Nanobody variants against an ADP-ribosylglycohydrolase family protein

Target, an ADP-ribosylglycohydrolase family protein from Paenibacillus alginolyticus, possibly a single domain of it: MAWREASNSHVKNGIYGEMCVSAMMAAAAVTADIETIVIAGLTEIPEKSRLAEDIYRIIAWKKETISWEDAIDRIHQQYDEESPLHWCHTNANAMIVALGFLFEINP

Starting nanobody, numbered sequentially rather than by an antibody scheme: QVQLQESGGGLVAAGGSLRLSCAASGNSIRLYDLGWYRQAPGKERELVASILFTGSAKYADSVKGRFTISRDNAKNTVYLAMASLKPEDTAVYYCAATNMLNIGYSLDHEEAYDYWGQGTQVTVSS

Predicted starting complex, target first:
């Protein structure tokens, strides 16, 4: 009984991560406007989801002028702290893709 | 669309304190960055303080330690608490806002902000 809700949450997070990345990449194929690209990703996920909160944090880091190197380190620290079972790479991948657009490091 | 209305300005003696309020309407400020600017007569408008949607704040060097920016998203309002006021702080104070996704300009740059209030006068007498 209790496992049912936890399992559904993990599946939904993985699907949302893939949808978010796919939307950002699709937008990037037709515009260079970073706001439009990141908004496309955010519209695929629940506003109050953990993934949305993580992307909001990356936006805040960009506005606080944190270096992209420091931002990557913070993502890795978060990823390591959340568990070895958090090899659901889709959420971490979505964060890294959003960081790449926001910090303009995708040559 | 966001409309901004400042209040709380007035005449105050040097060394005194004042709190400005900026009420927002038309949309929630939850995902907005906000700032206070001021313009003294004959001078360019300058940043006083800014606050991110996360609550992280920055201040102009001239007001650090004396002014505090804060936000109350439930009341849709941003504040500027001003202490140890000096005659040099005399100006019209403007509230400004932009969506947190507007990343084209640094928040200490006027062009970062899409929405502006009409301003409130602060006069500090010696």

All structures and binding effects described here were computed, not measured.

1. D33E/F53M was made on the starting design, the first parent. The binder's Asp33, in CDR1, formed a salt bridge with target Lys63, and its Phe53, in CDR2, lay against target Tyr56 and Ala60. The variant was predicted to bind far worse and could not be placed reliably on the target. A longer acid may have misaligned the salt bridge, or flexible methionine may have replaced the ring poorly; the two effects could not be separated.

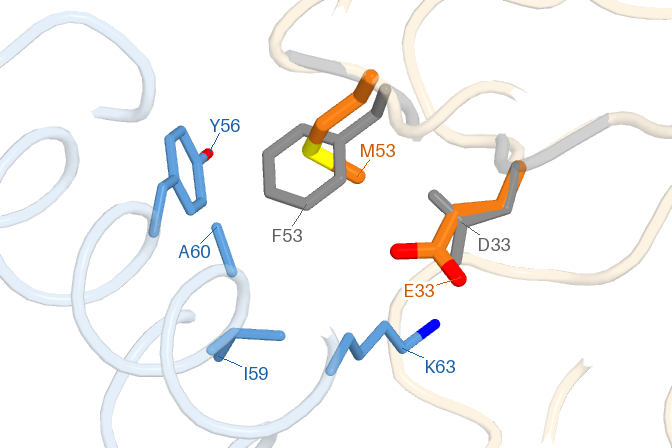
D33E/F53M overlaid on the parent's pose near target Tyr56, Ile59, Ala60 and Lys63, with old side chains gray, new ones orange and target residues blue. In every panel, a dashed line is a polar contact in that particular model; only those that persist from model to model count as bonds in the text.

2. M100Y/S106P/L107I altered CDR3. Met100 touched target Tyr56 and Ile59 and hydrogen-bonded through its backbone to target Lys63, while Ser106 and Leu107 had no lasting contacts. The combination was predicted to improve binding and became the parent. Tyr100 kept methionine's contacts and also reached target Leu42, Pro106 rested on target Thr65, and Ile107 made a backbone-to-backbone hydrogen bond with target Lys63. Elsewhere, the binder's Asn99 gained a backbone hydrogen bond to Lys63 and its Ile103 met target Lys62, although Phe53 lost target Ala60. Fuller hydrophobic packing and a stiffer loop may both have contributed.

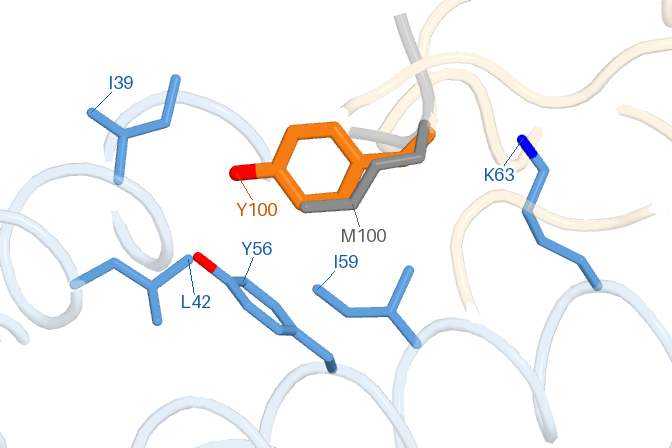
M100Y with target Ile39, Leu42, Tyr56, Ile59 and Lys63.

3. F53K replaced the CDR2 ring that leaned on target Tyr56. This variant scored far below the parent, and its modelled position was uncertain. Lysine probably put a charge where the target's aromatic ring was better served by a nonpolar partner.

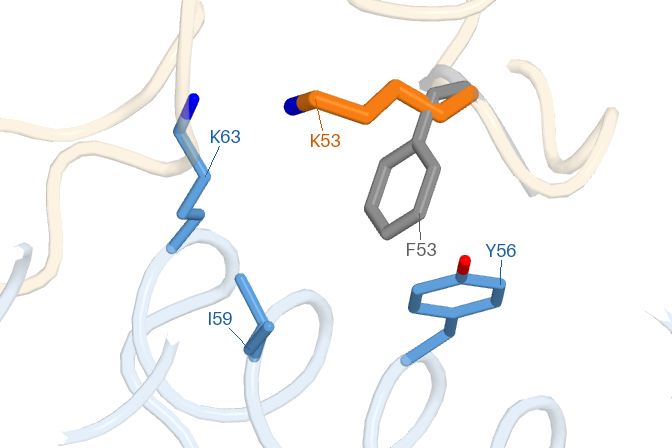
F53K overlaid on the parent's pose, with target Tyr56, Ile59 and Lys63.

4. A57T changed a CDR2 alanine that had no regular contact with the target. It was predicted to be helpful and was carried forward. Thr57 made no regular contact either, so the interface did not explain the gain. Threonine favors extended backbones and might have steadied this part of the nanobody.

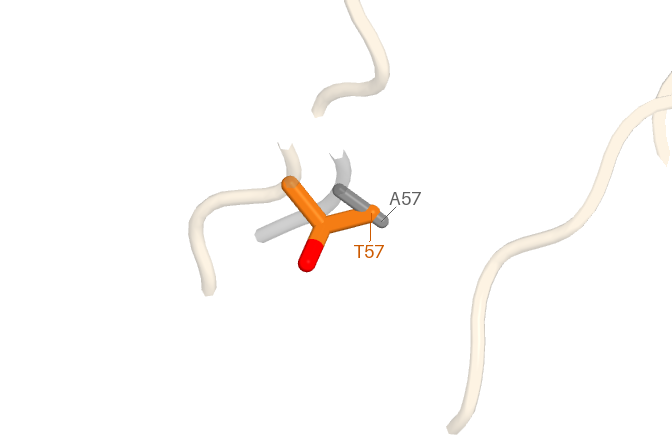
A57T, with no target residue near enough to be drawn.

5. Y100P replaced the CDR3 tyrosine that covered target Tyr56 and Ile59 and made a backbone hydrogen bond to target Lys63. The change was expected to hurt badly, and no trustworthy binding mode emerged. Proline lacks the reach of methionine or tyrosine, and its ring may have forced the backbone out of the shape needed to meet Lys63.

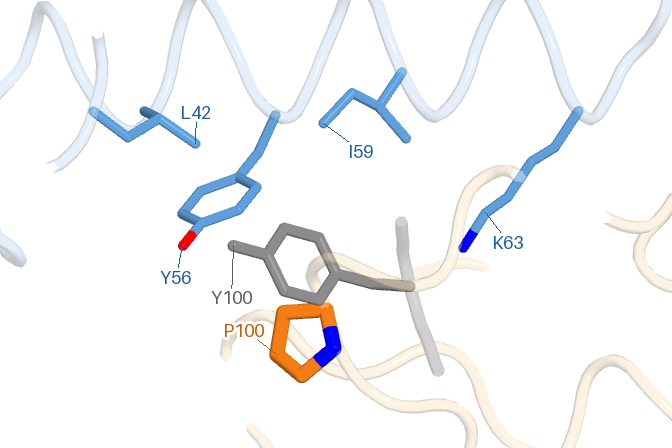
Y100P with target Leu42, Tyr56, Ile59 and Lys63.

6. D33S/L101F changed the binder's salt-bridge partner for target Lys63 and the CDR3 leucine that sat against target Glu35, Ile39 and Ile59. The pair was predicted to impair binding severely, leaving the placement of the nanobody in doubt. Serine could not supply the lost charge, and phenylalanine may have been too bulky, but either change alone could have been responsible.

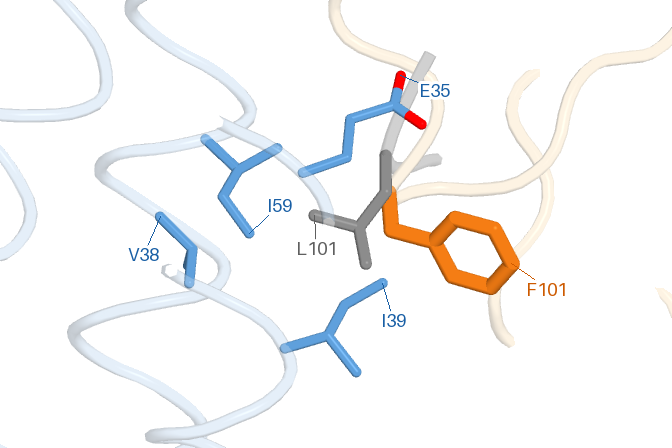
L101F with target Glu35, Val38, Ile39 and Ile59.

7. T54V/H109S involved Thr54 in CDR2, which touched target Tyr56, and His109 in CDR3, which had no consistent partner. The variant was predicted to bind better and became the parent. Val54 contacted target Ala60 as well as Tyr56, while Ser109 stayed clear of the target. Exchanging a hydroxyl for a methyl plausibly suited this nonpolar patch, though an indirect contribution from Ser109 could not be excluded.

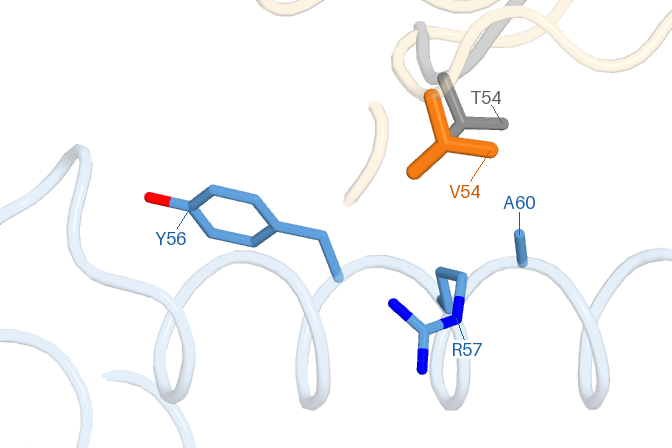
T54V with target Tyr56, Arg57 and Ala60.

8. S56H/L101I changed the binder's Ser56, in CDR2, which hydrogen-bonded to target Glu64, and its Leu101, which in this parent touched target Ile39. The prediction scored above the parent, and both changes were kept. His56 preserved the hydrogen bond and added packing against Glu64. Ile101 contacted target Glu35, Ile39 and Ile59, while the binder's Val54 slipped off target Ala60. The larger polar ring and the differently branched aliphatic side chain may each have fitted more closely.

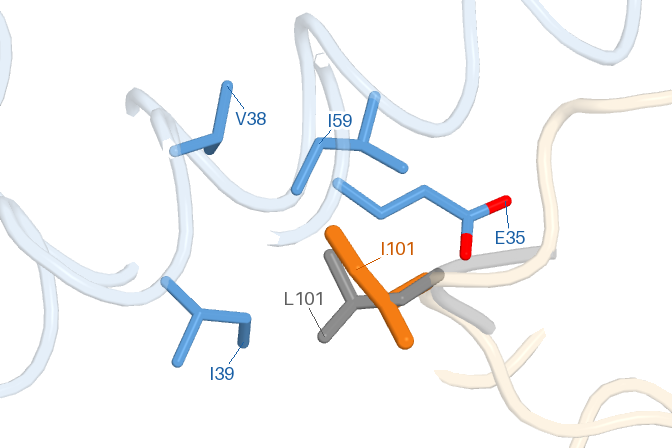
L101I with target Glu35, Val38, Ile39 and Ile59.

9. F53Q/Y100W replaced two binder aromatics that touched target Tyr56; Tyr100 also contacted target Ile59 and, through its backbone, Lys63. Binding was predicted to be much worse. Trp100 retained those contacts and reached target Leu42, whereas Gln53 only grazed Tyr56. Lost nonpolar packing at position 53 seemed the likelier cause, as with lysine there, but tryptophan was not tested alone.

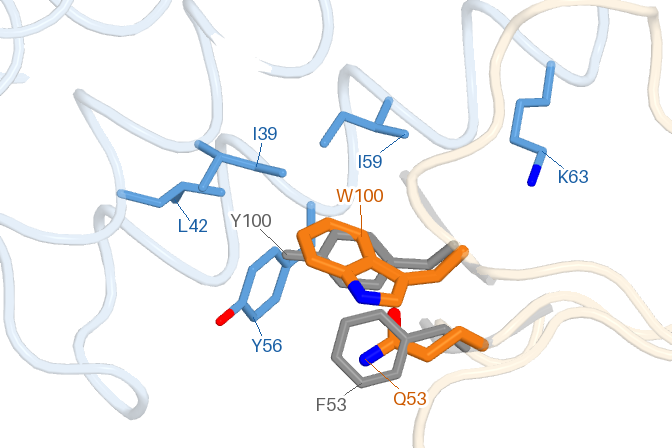
F53Q/Y100W with target Ile39, Leu42, Tyr56, Ile59 and Lys63.

10. L52D/G104F/I107V spanned CDR2 and CDR3. Leu52 lay against target Ala60 and Glu64, Gly104 brushed target Glu35, and Ile107 packed against target Lys63 and Glu64 while bonding backbone to backbone with Lys63. The set was predicted to be very harmful and gave no dependable model of the complex. Asp52 could have repelled Glu64, Phe104 could have crowded the loop, and Val107 offered less packing surface; none could be singled out.

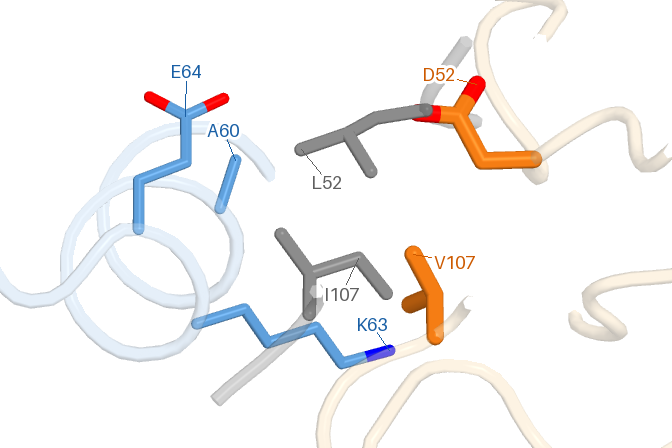
L52D and I107V with target Ala60, Lys63 and Glu64.

11. N102H/I103D/I107Q fell within CDR3. Asn102 made a backbone hydrogen bond to target Lys63. Ile103 nestled among target Ile34, Glu35, Lys62, Lys63 and Leu102, with a backbone hydrogen bond to Glu35, and Ile107 held target Lys63 and Glu64 as before. The variant was predicted to bind far worse, with no settled orientation. Putting aspartate into a partly hydrophobic site beside Glu35 was a plausible cause, although the other changes may have shared in the loss.

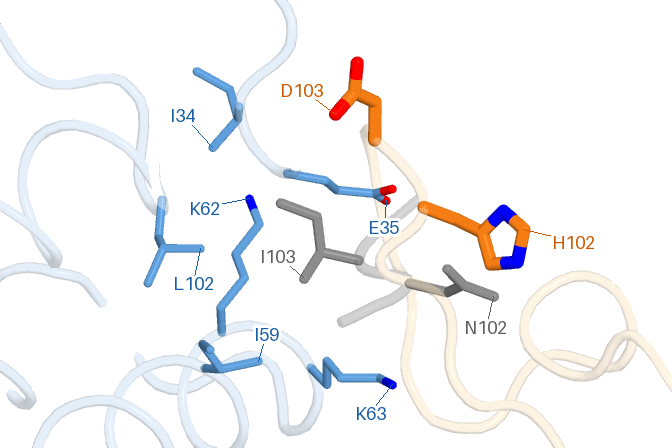
N102H and I103D overlaid on the parent's pose, with target Ile34, Glu35, Ile59, Lys62, Lys63 and Leu102.

12. V54T/H56S restored two starting CDR2 residues. Val54 touched target Tyr56, and His56 both hydrogen-bonded to and packed against target Glu64. The reversion was expected to hurt, and the parent was retained. Thr54 still touched Tyr56 and Ser56 still made the hydrogen bond, but the packing on Glu64 disappeared. This suggested that at least one of Val54 and His56 had contributed to the earlier gains.

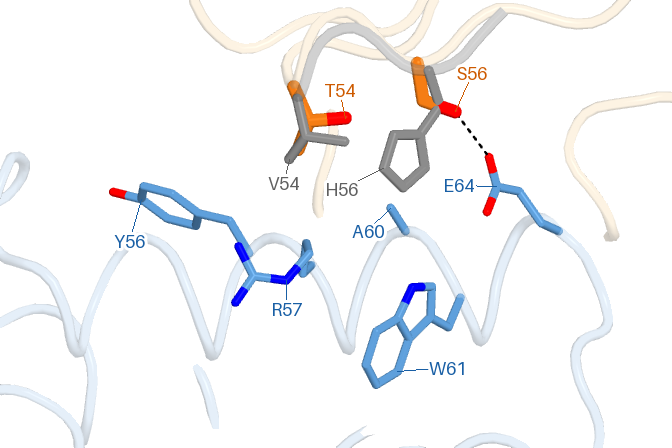
V54T/H56S with target Tyr56, Arg57, Ala60, Trp61 and Glu64.

13. L52Y/F53S changed neighboring CDR2 residues, the leucine against target Ala60 and Glu64 and the phenylalanine against target Tyr56. In the prediction it scored far below the parent. Tyr52 kept leucine's partners, but Ser53 lost hold of Tyr56 and the binder's His56 stopped packing against Glu64. In CDR1, Arg30 gained packing with target Glu47 and Lys48, and Leu31 with Glu47. The nanobody may have shifted slightly, with these new contacts failing to make up for the CDR2 losses.

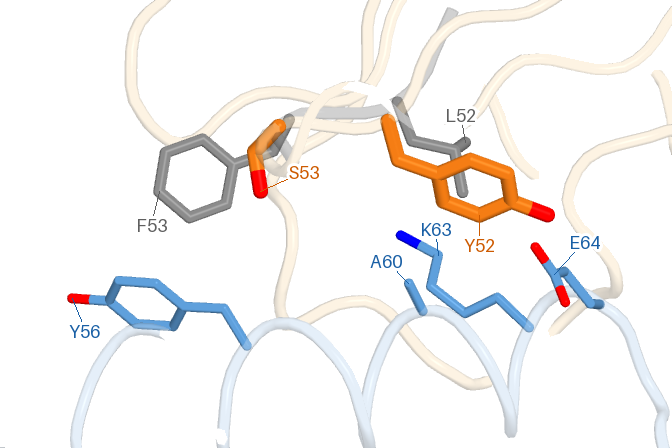
L52Y/F53S with target Tyr56, Ala60, Lys63 and Glu64.

14. L52A/T98S/I107K changed Leu52, which contacted target Ala60 and Glu64; Thr98 in CDR3, which only skimmed target Lys63; and Ile107, which lay along target Lys63 and Glu64. Together they were predicted to impair binding greatly, and the complex could not be modelled with confidence. Alanine may have left a gap, and Lys107 would have brought a like charge close to Lys63, but the individual effects remained unknown.

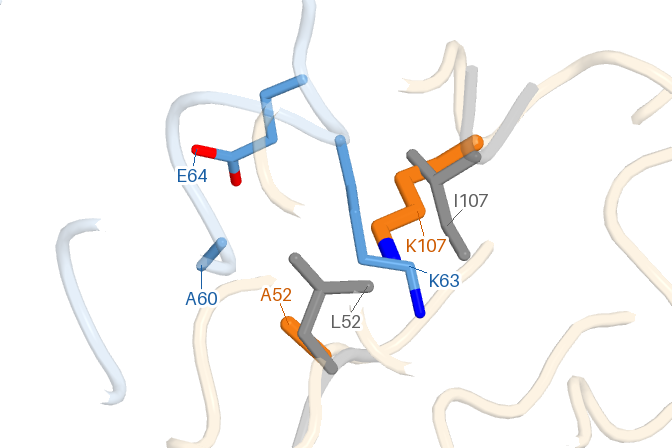
L52A and I107K overlaid on the parent's pose, with target Ala60, Lys63 and Glu64.

15. L52W on its own enlarged the CDR2 residue that sat against target Ala60 and Glu64. It was predicted to bind much worse. Trp52 kept only Ala60, and the binder's His56 lost both its hydrogen bond and its packing with Glu64. The indole probably crowded this corner of the interface, echoing the milder disturbance of His56 in the variant containing Tyr52.

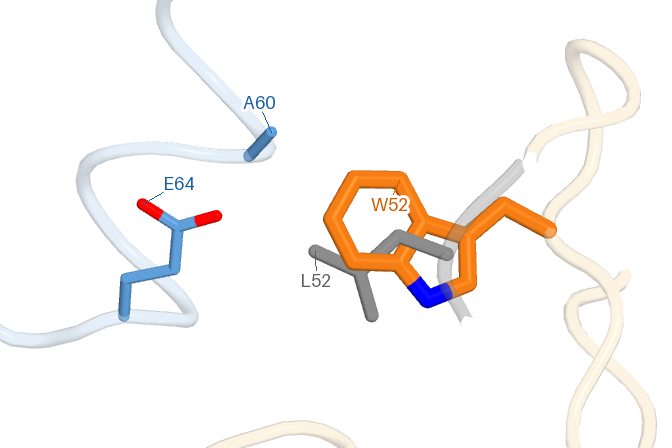
L52W with target Ala60 and Glu64.

16. D33S, now alone, removed the CDR1 carboxylate that paired with target Lys63. The change was predicted to be highly harmful, and the nanobody found no reliable position. Lys63 was surrounded by binder residues and probably needed a well-placed countercharge. This change was enough to account for the result of variant 6, leaving the effect of L101F unresolved.

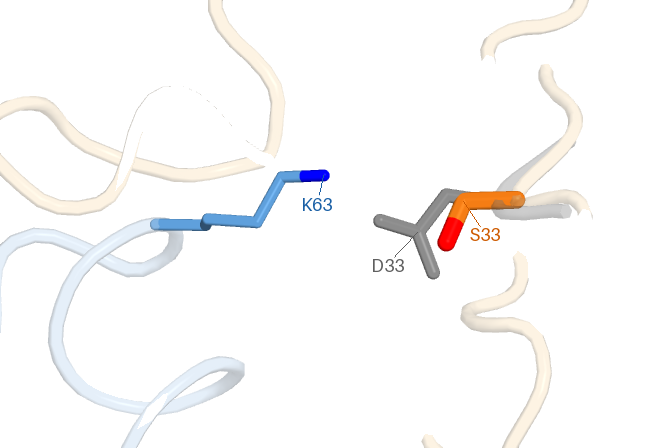
D33S overlaid on the parent's pose, with target Lys63.

17. F53I exchanged the CDR2 ring resting on target Tyr56 for a branched aliphatic side chain. It was predicted to be harmless, scoring about level with the parent, and was not adopted. Ile53 maintained the contact with Tyr56. Set beside the variants with lysine, glutamine and serine, this suggested a need for nonpolar bulk rather than aromaticity. The methionine of variant 1 had been confounded by D33E.

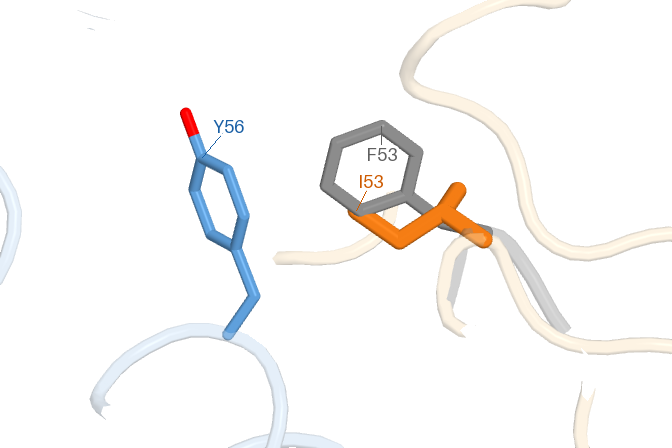
F53I with target Tyr56.

18. N102M replaced the CDR3 asparagine whose backbone hydrogen-bonded to target Lys63. The variant was predicted to bind far worse and yielded no convincing arrangement of the two proteins. The contacts did not explain this, since methionine has the same backbone atoms. A polar side chain here may have helped to hold the loop in shape.

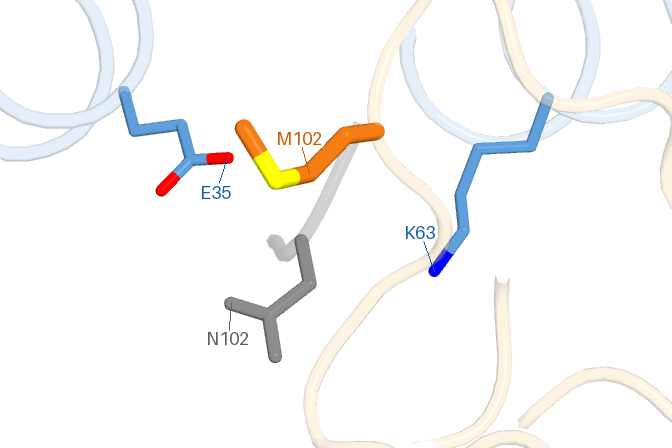
N102M overlaid on the parent's pose, with target Glu35 and Lys63.

19. R30G/T98S/N102H changed Arg30 in CDR1, which formed a salt bridge with target Glu47, along with Thr98 and Asn102, which met target Lys63 through a glancing contact and a backbone hydrogen bond, respectively. The variant scored below the parent in predicted binding and was set aside. Gly30 no longer engaged the target, Ser98 gained a hydrogen bond to Lys63, and His102 kept the backbone bond. The missing salt bridge was a likely cause, though it was not isolated. The pose survived, suggesting that T98S and N102H alone had not caused the collapses in variants 14 and 11.

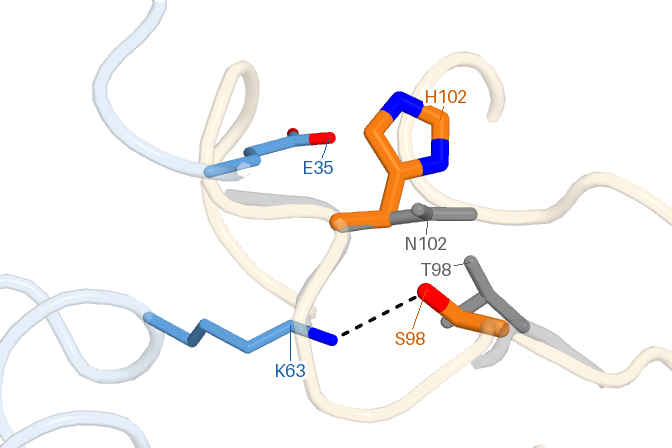
T98S and N102H with target Glu35 and Lys63.

The best design was variant 8, carrying T54V/S56H/A57T/M100Y/L101I/S106P/L107I/H109S. It was predicted to bind far better than the starting nanobody, with a confidently modelled interface.

Final sequence: QVQLQESGGGLVAAGGSLRLSCAASGNSIRLYDLGWYRQAPGKERELVASILFVGHTKYADSVKGRFTISRDNAKNTVYLAMASLKPEDTAVYYCAATNYINIGYPIDSEEAYDYWGQGTQVTVSS

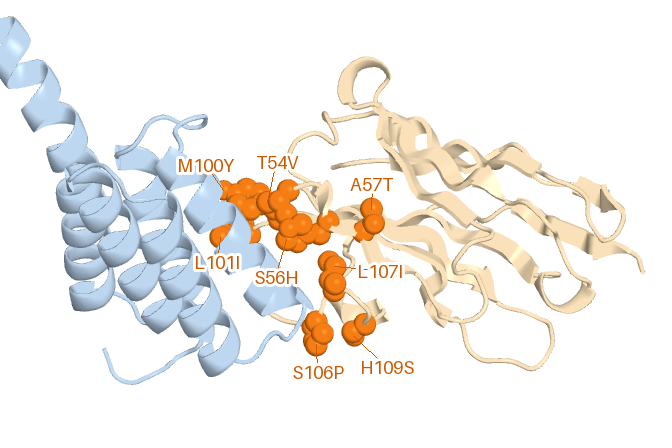
The whole final complex, with the target pale blue, the binder pale orange and side chains that differ from the start as orange spheres.

The predictions favored a binder organized around target Lys63, with aspartate at binder position 33 supplying the countercharge and the CDR3 backbone at 99, 100, 102 and 107 supplying hydrogen bonds. Around this center they favored nonpolar packing: a large side chain such as Tyr100 over target Tyr56 and Ile59, Ile101 against target Ile39 and Ile59, Ile103 by target Ile34 and Leu102, and Pro106 and Ile107 along target Lys63 to Thr65. In CDR2, the preferred residues were a medium-sized leucine at 52, phenylalanine or isoleucine at 53 and valine at 54, covering target Tyr56 and Ala60. Target Glu64 was matched by the binder's His56, and target Glu47 by its Arg30. Several of these preferences rested on changes made together.

The clearest things to avoid, each predicted to be very harmful alone, were serine at binder position 33, tryptophan at 52, lysine at 53, proline at 100 and methionine at 102. Combined changes argued less firmly against other polar residues at 53, charged or polar replacements for Leu52, Ile103 and Ile107, and removal of Arg30.